Researcher: A leucine on a strand of Proteasome assembly chaperone 3 offers an antibody Fv both its backbone and its side chain.

The target sequence: MVKHACAVLIDGIHTDIVTNIYKDRVFLIITQYKKFGCMINVSRESSLKQFNSHTYSTEVVFGKDTEEINAVARYIGEAIDIDRPLLLSLALKSYEPKTIKKIIQVINKIKTW

The starting Fv: VH: EVQLVESGGGLIQPGGSLRLSCAASGLTLSDNAMSWVRQAPGKGLEWVSVLSRNGSTDYAGSVKGRFTISRDNSKNTLYLQMNSLRAEDTAVYYCARLWFVAGNNVWGQGTTVTVSS VL: DIQMTQSPSSLSASVGDRVTITCRASQSDGVTWNWYQQKPGKAPKLLIYAFDSRASGVPSRFSGSGSGTDFTLTISSLQPEDFATYYCQQDDLDDRYTFGPGTKVDIK

Backbone model:
Amino acid sequence: MVKHACAVLIDGIHTDIVTNIYKDRVFLIITQYKKFGCMINVSRESSLKQFNSHTYSTEVVFGKDTEEINAVARYIGEAIDIDRPLLLSLALKSYEPKTIKKIIQVINKIKTW
Amino acid sequence: EVQLVESGGGLIQPGGSLRLSCAASGLTLSDNAMSWVRQAPGKGLEWVSVLSRNGSTDYAGSVKGRFTISRDNSKNTLYLQMNSLRAEDTAVYYCARLWFVAGNNVWGQGTTVTVSS
Amino acid sequence: DIQMTQSPSSLSASVGDRVTITCRASQSDGVTWNWYQQKPGKAPKLLIYAFDSRASGVPSRFSGSGSGTDFTLTISSLQPEDFATYYCQQDDLDDRYTFGPGTKVDIK
């Protein structure tokens, strides 16, 4: 298991990002509240298009299951090029696309998969 | 053990050119964002340039257009090509890995560049 | 470019004093804050990273705090080995590393 943790200001808000990297999965925590949030499983599906395209499925396992949280989770999984099952914990004040893009930049800066 | 060793400093006249080297051991330069940081005598630290993991470069305004950062992956060596040198470029130059996460910073010992007539 | 100020520029203090050094930056988005100590003739040494985390081997008398664009290094009880120059530093998402101008802490 490899663990990386950082803290960054996103839109002026202290944001903690923790990656716990295992052989078979990744646990990624993103919080502005110093605690776990909504928990979403993200997995890469087999490509049905026979090319470099990947689709991602999501399952909310804790917290409110909304269309927004599932869309954000899929977007994060795709943008960080997750290559194994991802458990994502999200606790953000805003889920706007520009906020999520900044968080993805941080993850891509620190990732080791 | 991670080590960064700078070399190539010396005395040069204004308008001259000099290339600094930073030999790395215990880390792979292509996997890391690498920086040059300088310190003029009796002055503070000044970031000079970065070579990002993806090959992107950036420079402080005071050196942009005159300095070029690069690396040779086969030699695991970082370079700073300094052209059109000025007296205000006189400094100790440090090679550093300044990583965003986990406080995993590494500094070299520095190499001295003196620009004087 | 990121604009950074650091105050005071220098101070004189006695062993046992509480010392506070403050930095301000023009940018508060996509950044993290670090603090460095530097003694004459040596490379800078990381003290605090990620706002308030102490680097390995750094005594608990050093602490970082702050919010937004203002960040503070506190030395709760100054020791003889703490007389040095201190720099704040910002990292950003584009791998830029901006240093404050430094604070020299001298013996009173």

How do they meet?

Modeller: Every structure and outcome here is predicted, and none is measured. Numbering runs sequentially along each chain, not by an antibody scheme.

That leucine is target L9, whose backbone hydrogen-bonds to light-chain G30 and V31, while light-chain F51 lies against the same strand. On a target helix, K102 and K109 form salt bridges with light-chain D29 and D95 respectively. Heavy-chain F100 and V101 gather around target I110.

Researcher: Is the light-chain F51→W variant predicted to bind more strongly?

Modeller: No, it appears to bind far more weakly. The phenylalanine rests against target A7, V8, L9 and H14. With tryptophan, the complex has no reliable arrangement, perhaps because the larger ring does not fit. The parent sequence, meaning the best design so far, stays unchanged.

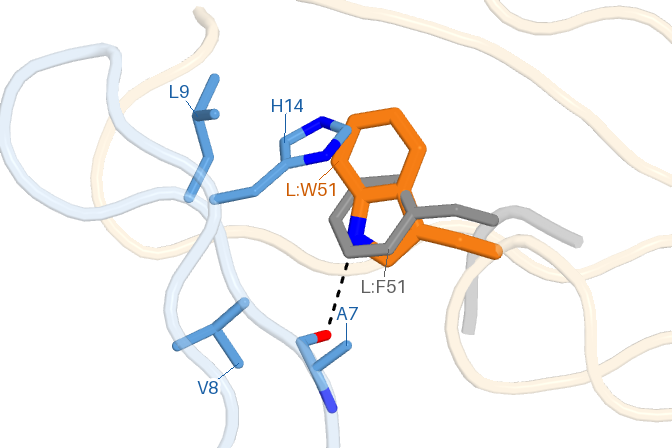
Light-chain F51→W, with the old side chain gray, the new one orange, and target A7, V8, L9 and H14 blue. Throughout, dashed lines are the polar contacts of just the one model drawn; the text follows the consensus of the predictions, so the two can differ.

Researcher: Verdict on light-chain S28→T with A50→L?

Modeller: Strongly detrimental, as predicted. The serine only grazes target L9 and G12, and the alanine target A7. The variant cannot be placed with confidence, so crowding is only a guess, and neither edit can be singled out.

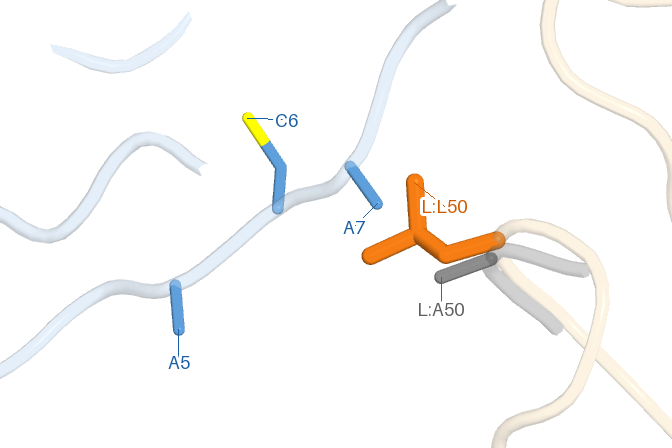
Light-chain A50→L, laid onto the earlier pose beside target A5, C6 and A7.

Researcher: Does light-chain D95→N with Y97→F outperform the parent sequence at binding?

Modeller: No, they are predicted to perform alike. The aspartate's salt bridge to target K109 becomes a hydrogen bond, and the tyrosine's faint contact with that lysine disappears. A neutral polar partner seems adequate in this pairing, but neither edit is kept.

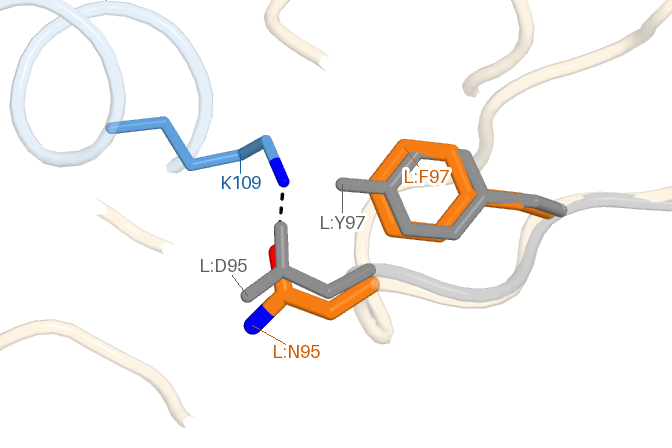
Light-chain D95→N and Y97→F beside target K109.

Researcher: So if I introduce heavy-chain V101→A and light-chain D29→S, does binding go down?

Modeller: Yes, predicted binding drops sharply, and no dependable pose remains. The valine sits against target H4 and I110. The aspartate pairs with target K102 and hydrogen-bonds to the backbone of target D11. Losing either nonpolar surface or charge could be responsible.

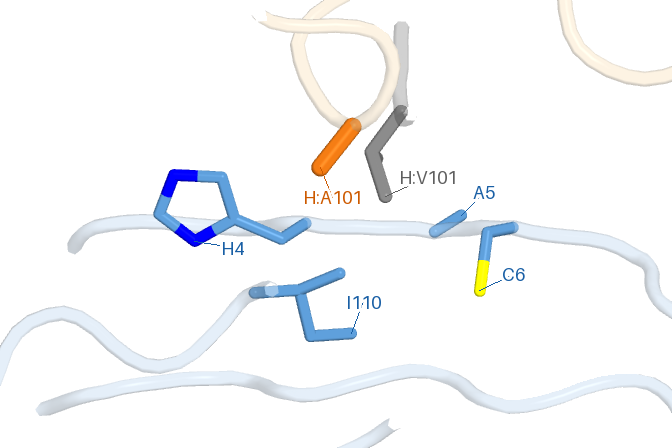
Heavy-chain V101→A near target H4, A5, C6 and I110.

Researcher: Is light-chain D29→K alone predicted to bind more strongly?

Modeller: No, it appears far weaker, with no trustworthy pose. The aspartate lies near the like charge of target D11, which lysine might complement. But lysine would also face target K102, suggesting that the salt bridge matters more than relieving that repulsion.

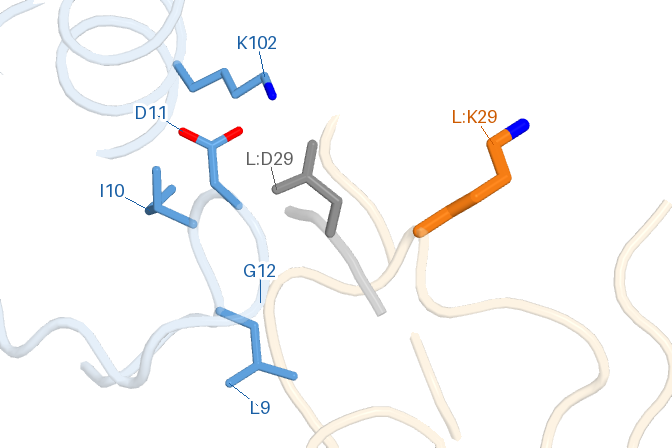
Light-chain D29→K, laid onto the earlier pose near target D11 and K102.

Researcher: Verdict on light-chain G30→L with L93→I?

Modeller: Beneficial in the prediction, and both enter the parent sequence. The new leucine keeps the backbone bond to target L9 and adds packing against target K102, whose long side chain is largely hydrocarbon. The isoleucine retains target Q105 and V106 and reaches K109, adding a hydrogen bond through its own backbone.

Heavy-chain V101 eases away from target H4. Fuller coverage of the helix plausibly outweighs that, though the edits share the credit.

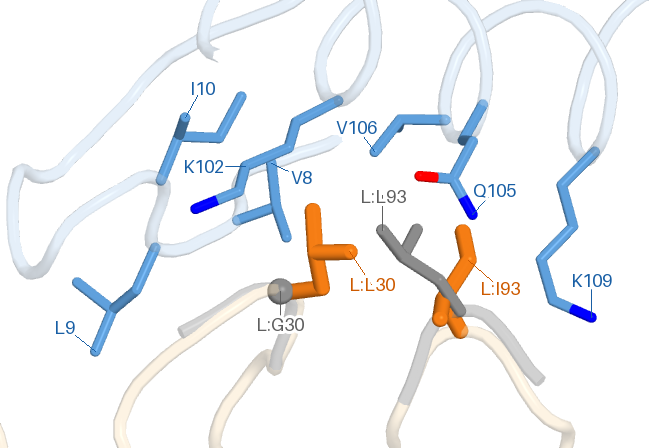
Light-chain G30→L and L93→I with target L9, K102, Q105, V106 and K109.

Researcher: Does heavy-chain L98→Y outperform this parent sequence?

Modeller: No, their computed binding is alike. Neither side chain makes lasting contact with the target, and the leucine stays.

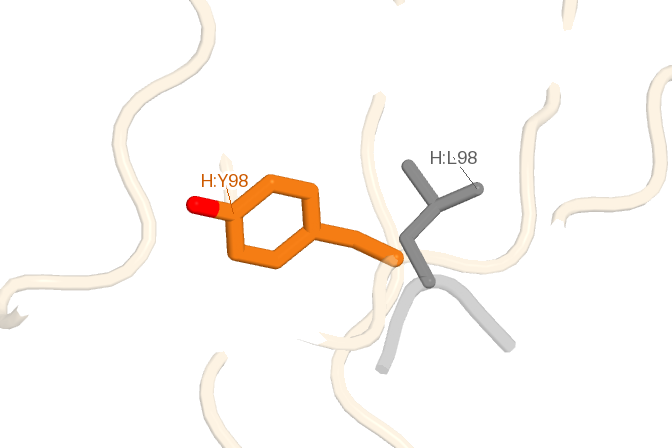
Heavy-chain L98→Y, with no target residue close enough to draw.

Researcher: If I introduce heavy-chain F100→L and light-chain D29→L, does binding go down?

Modeller: Yes, it is expected to drop steeply, and the pose becomes uncertain. The phenylalanine now only brushes target C6 and I110, while the aspartate still holds target K102 and the D11 backbone. Leucine's side chain can make neither polar bond. That fits the other losses at light-chain D29, although the heavy-chain edit may contribute.

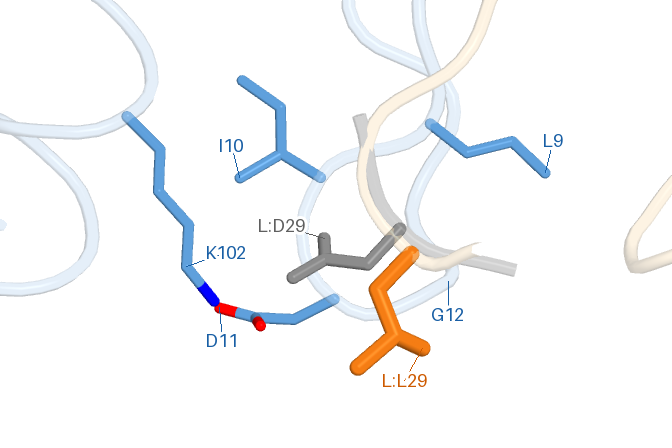
Light-chain D29→L near target L9, I10, D11, G12 and K102.

Researcher: Is light-chain T32→L with D95→E predicted to bind more strongly?

Modeller: No, it appears to bind much more weakly. The threonine hydrogen-bonds to the backbone of target A7, and leucine lacks its hydroxyl. Glutamate keeps the charge that pairs with target K109 but extends its reach. Without a reliable pose, either edit could be the cause.

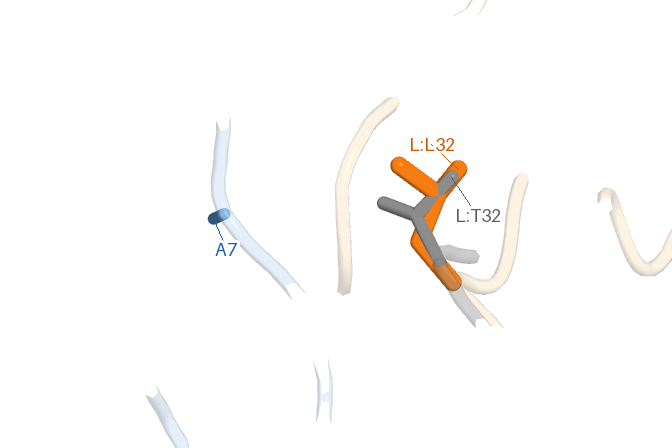
Light-chain T32→L beside target A7.

Researcher: Verdict on heavy-chain V101→T with light-chain S28→V?

Modeller: Predicted to be beneficial, so both are carried forward. Heavy-chain position 101 moves from skimming target H4 and A5 to resting on C6. Light-chain V28 packs against target G12 and bonds to it backbone to backbone, where serine hardly made contact. Valine favors extended backbones, which may help, but this trial does not isolate it. The gain comes despite heavy-chain R53 losing a hydrogen bond to the backbone of target K111.

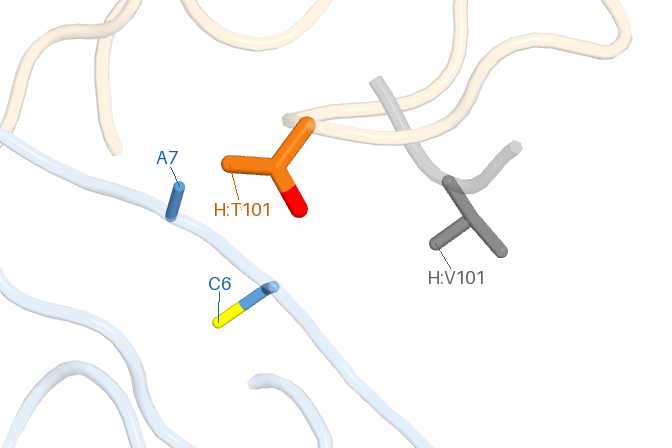
Heavy-chain V101→T beside target C6 and A7, with the old binder laid onto the new pose.

Researcher: Does light-chain V31→P outperform the updated parent sequence?

Modeller: No, it is modelled to underperform badly, with no convincing placement. The valine both packs against target L9 and hydrogen-bonds to its backbone. Proline has no amide hydrogen and restricts backbone shape, so it probably disrupts the pairing along this strand.

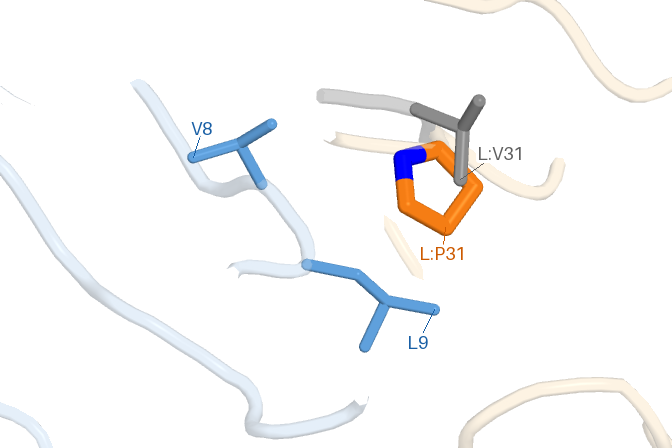
Light-chain V31→P, laid onto the earlier pose beside target V8 and L9.

Researcher: So if I introduce light-chain L30→I and F51→I, does binding go down?

Modeller: Yes, it drops in the prediction. Light-chain I30 touches target K102 and Q105 but loses the backbone bond to L9. Light-chain I51 keeps target V8 and L9 while giving up A7 and H14, as might follow from losing a broad ring. Neighbors shift too: light-chain T32 gains packing, but light-chain V28 and V31 lose theirs.

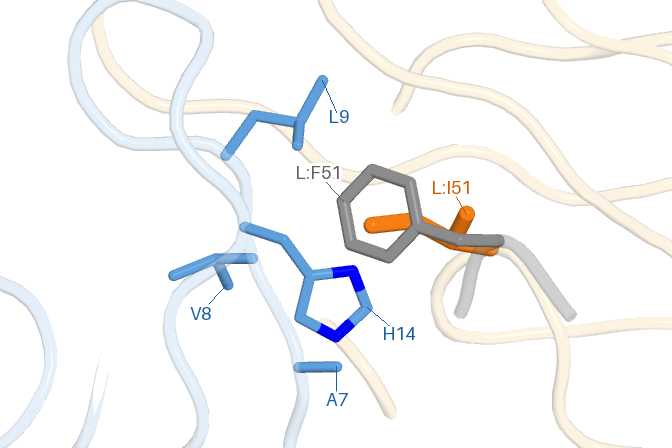
Light-chain F51→I with target A7, V8, L9 and H14.

Researcher: Is light-chain D52→Y predicted to bind more strongly?

Modeller: No, it appears to bind more weakly. The aspartate has only glancing contact with target H14 and K34, whereas tyrosine lies against target A7 and H14 and hydrogen-bonds to D16. Meanwhile, light-chain F71 loses its packing on target L9. That loss, or the missing charge, may outweigh the local gains.

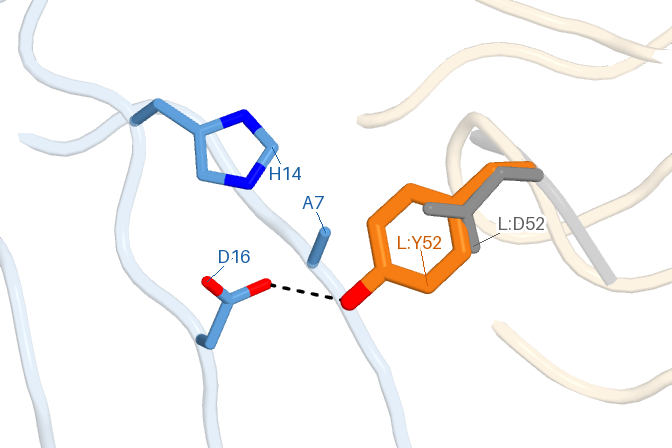
Light-chain D52→Y with target A7, H14 and D16, the old binder laid onto the new pose.

Researcher: Verdict on light-chain I93→Q?

Modeller: Detrimental, as modelled. Glutamine retains contact with target Q105 and the hydrogen bond to K109, but no longer packs against V106 or K109. Heavy-chain F100 gains packing on target C6 without rescuing the result. This patch of helix seems to prefer a branched, nonpolar side chain.

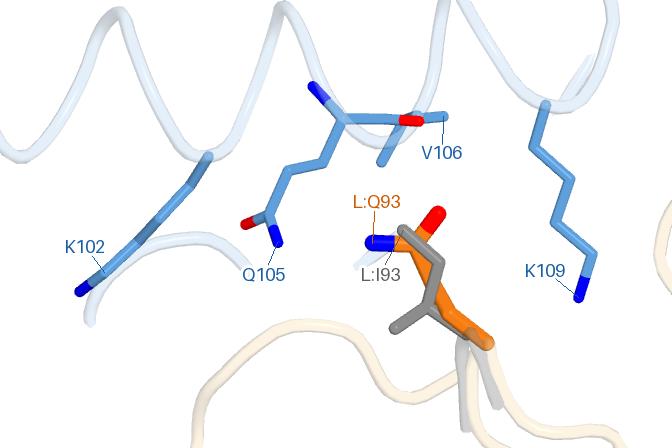
Light-chain I93→Q with target K102, Q105, V106 and K109.

Researcher: Does heavy-chain T101→D with light-chain A50→L outperform the parent sequence?

Modeller: No, it is predicted to underperform. Aspartate trades threonine's packing on target C6 for a hydrogen bond to H4. Leucine settles against target C6 and A7, where alanine only grazed A7 and H14, and heavy-chain F100 also reaches target C6. Charge may be costly on this fairly nonpolar patch, but light-chain A50→L also appears in an earlier losing pair, so the cause stays open.

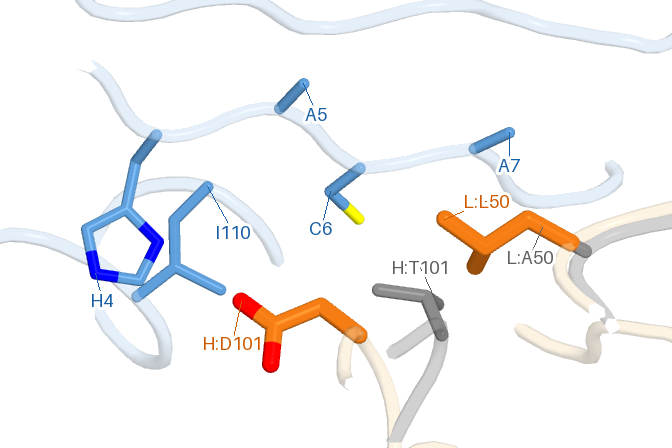
Heavy-chain T101→D and light-chain A50→L with target H4, A5, C6, A7 and I110.

Researcher: If I introduce light-chain L30→M and D95→N, does binding go down?

Modeller: Yes, computed binding drops. Methionine preserves the contacts with target L9 and K102 and adds Q105. Asparagine again replaces the salt bridge to target K109 with a hydrogen bond, and the backbone of light-chain D92 also bonds to that lysine. However, light-chain V28 loses its hold on target G12. Since the asparagine was tolerated in another pairing, this loop shift may matter more.

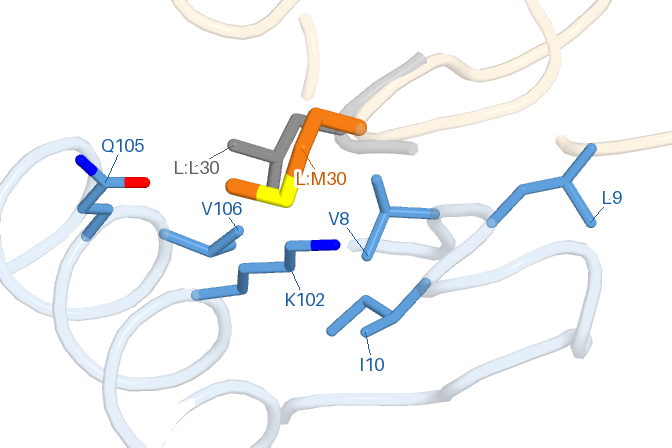
Light-chain L30→M near target L9, K102 and Q105.

Researcher: Is light-chain F51→Y with I93→F predicted to bind more strongly?

Modeller: No, it appears weaker. Tyrosine keeps target A7 and H14 but loses V8 and L9. The new phenylalanine reaches target C6 and V8, giving up Q105 and the hydrogen bond to K109. Heavy-chain W99 gains packing on target K109 and I110, while heavy-chain F100 and T101 lose theirs on target K109 and C6. The added bulk seems to rearrange the interface unfavorably.

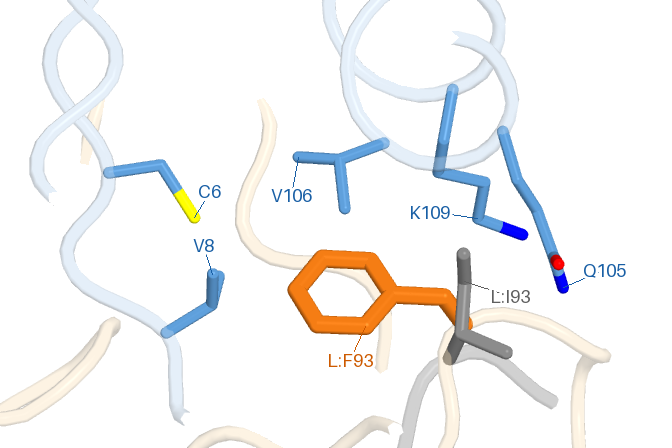
Light-chain I93→F with target C6, V8, Q105, V106 and K109.

Researcher: Verdict on heavy-chain L98→Y in the current parent sequence?

Modeller: Beneficial by prediction, and it is kept. Neither residue has a steady target contact, so the contacts do not explain the gain. The same edit was neutral before heavy-chain T101 and light-chain V28 arrived. An indirect effect on loop shape is possible, as is variation between predictions.

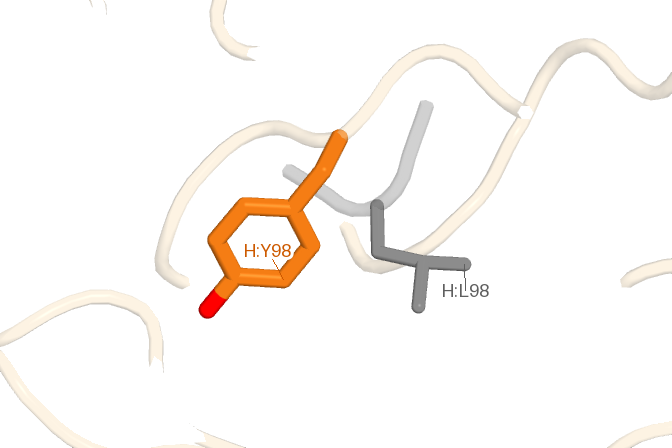
Heavy-chain L98→Y, with no target residue near enough to show.

Researcher: Which design is best overall?

Modeller: The one carrying heavy-chain L98→Y and V101→T with light-chain S28→V, G30→L and L93→I: VH: EVQLVESGGGLIQPGGSLRLSCAASGLTLSDNAMSWVRQAPGKGLEWVSVLSRNGSTDYAGSVKGRFTISRDNSKNTLYLQMNSLRAEDTAVYYCARYWFTAGNNVWGQGTTVTVSS VL: DIQMTQSPSSLSASVGDRVTITCRASQVDLVTWNWYQQKPGKAPKLLIYAFDSRASGVPSRFSGSGSGTDFTLTISSLQPEDFATYYCQQDDIDDRYTFGPGTKVDIK

It is predicted to bind far better than the start, with moderate confidence in the modelled interface.

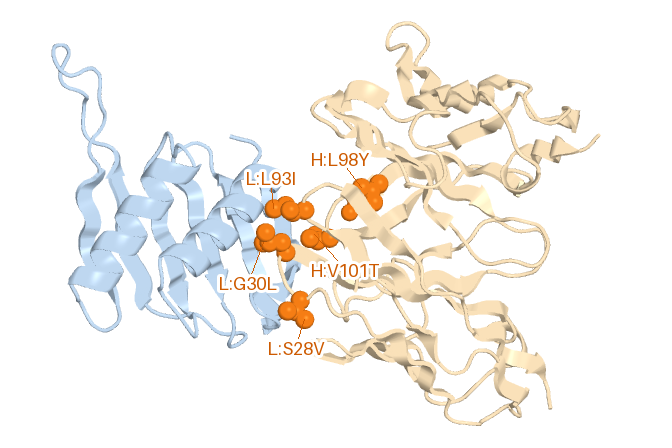
The final complex, with the target pale blue, the binder pale orange, and side chains that differ from the start as orange spheres.

Researcher: What does this target want from a binder?

Modeller: The predictions favor backbone pairing along its strand and the adjoining loop: light-chain L30 and V31 with target L9, and light-chain V28 and G68 with target G12. They also favor phenylalanine at light-chain position 51, covering target A7, V8, L9 and H14.

On the helix, they favor aliphatic packing from light-chain L30 and I93 alongside acidic partners for the lysines. Light-chain D29 at target K102 looks less replaceable than light-chain D95 at target K109. Light-chain D52 also pairs with target K34 in the final model. Heavy-chain F100 covers target K109, and the small, uncharged heavy-chain T101 meets target C6.

They disfavor proline at light-chain position 31, positive charge at 29, tryptophan at 51, tyrosine at 52 and glutamine at 93. Leucine at light-chain 32 or 50 is suspect, though only from paired edits. Extra contacts seem to be a poor trade when they cost the existing hold on target L9 and G12.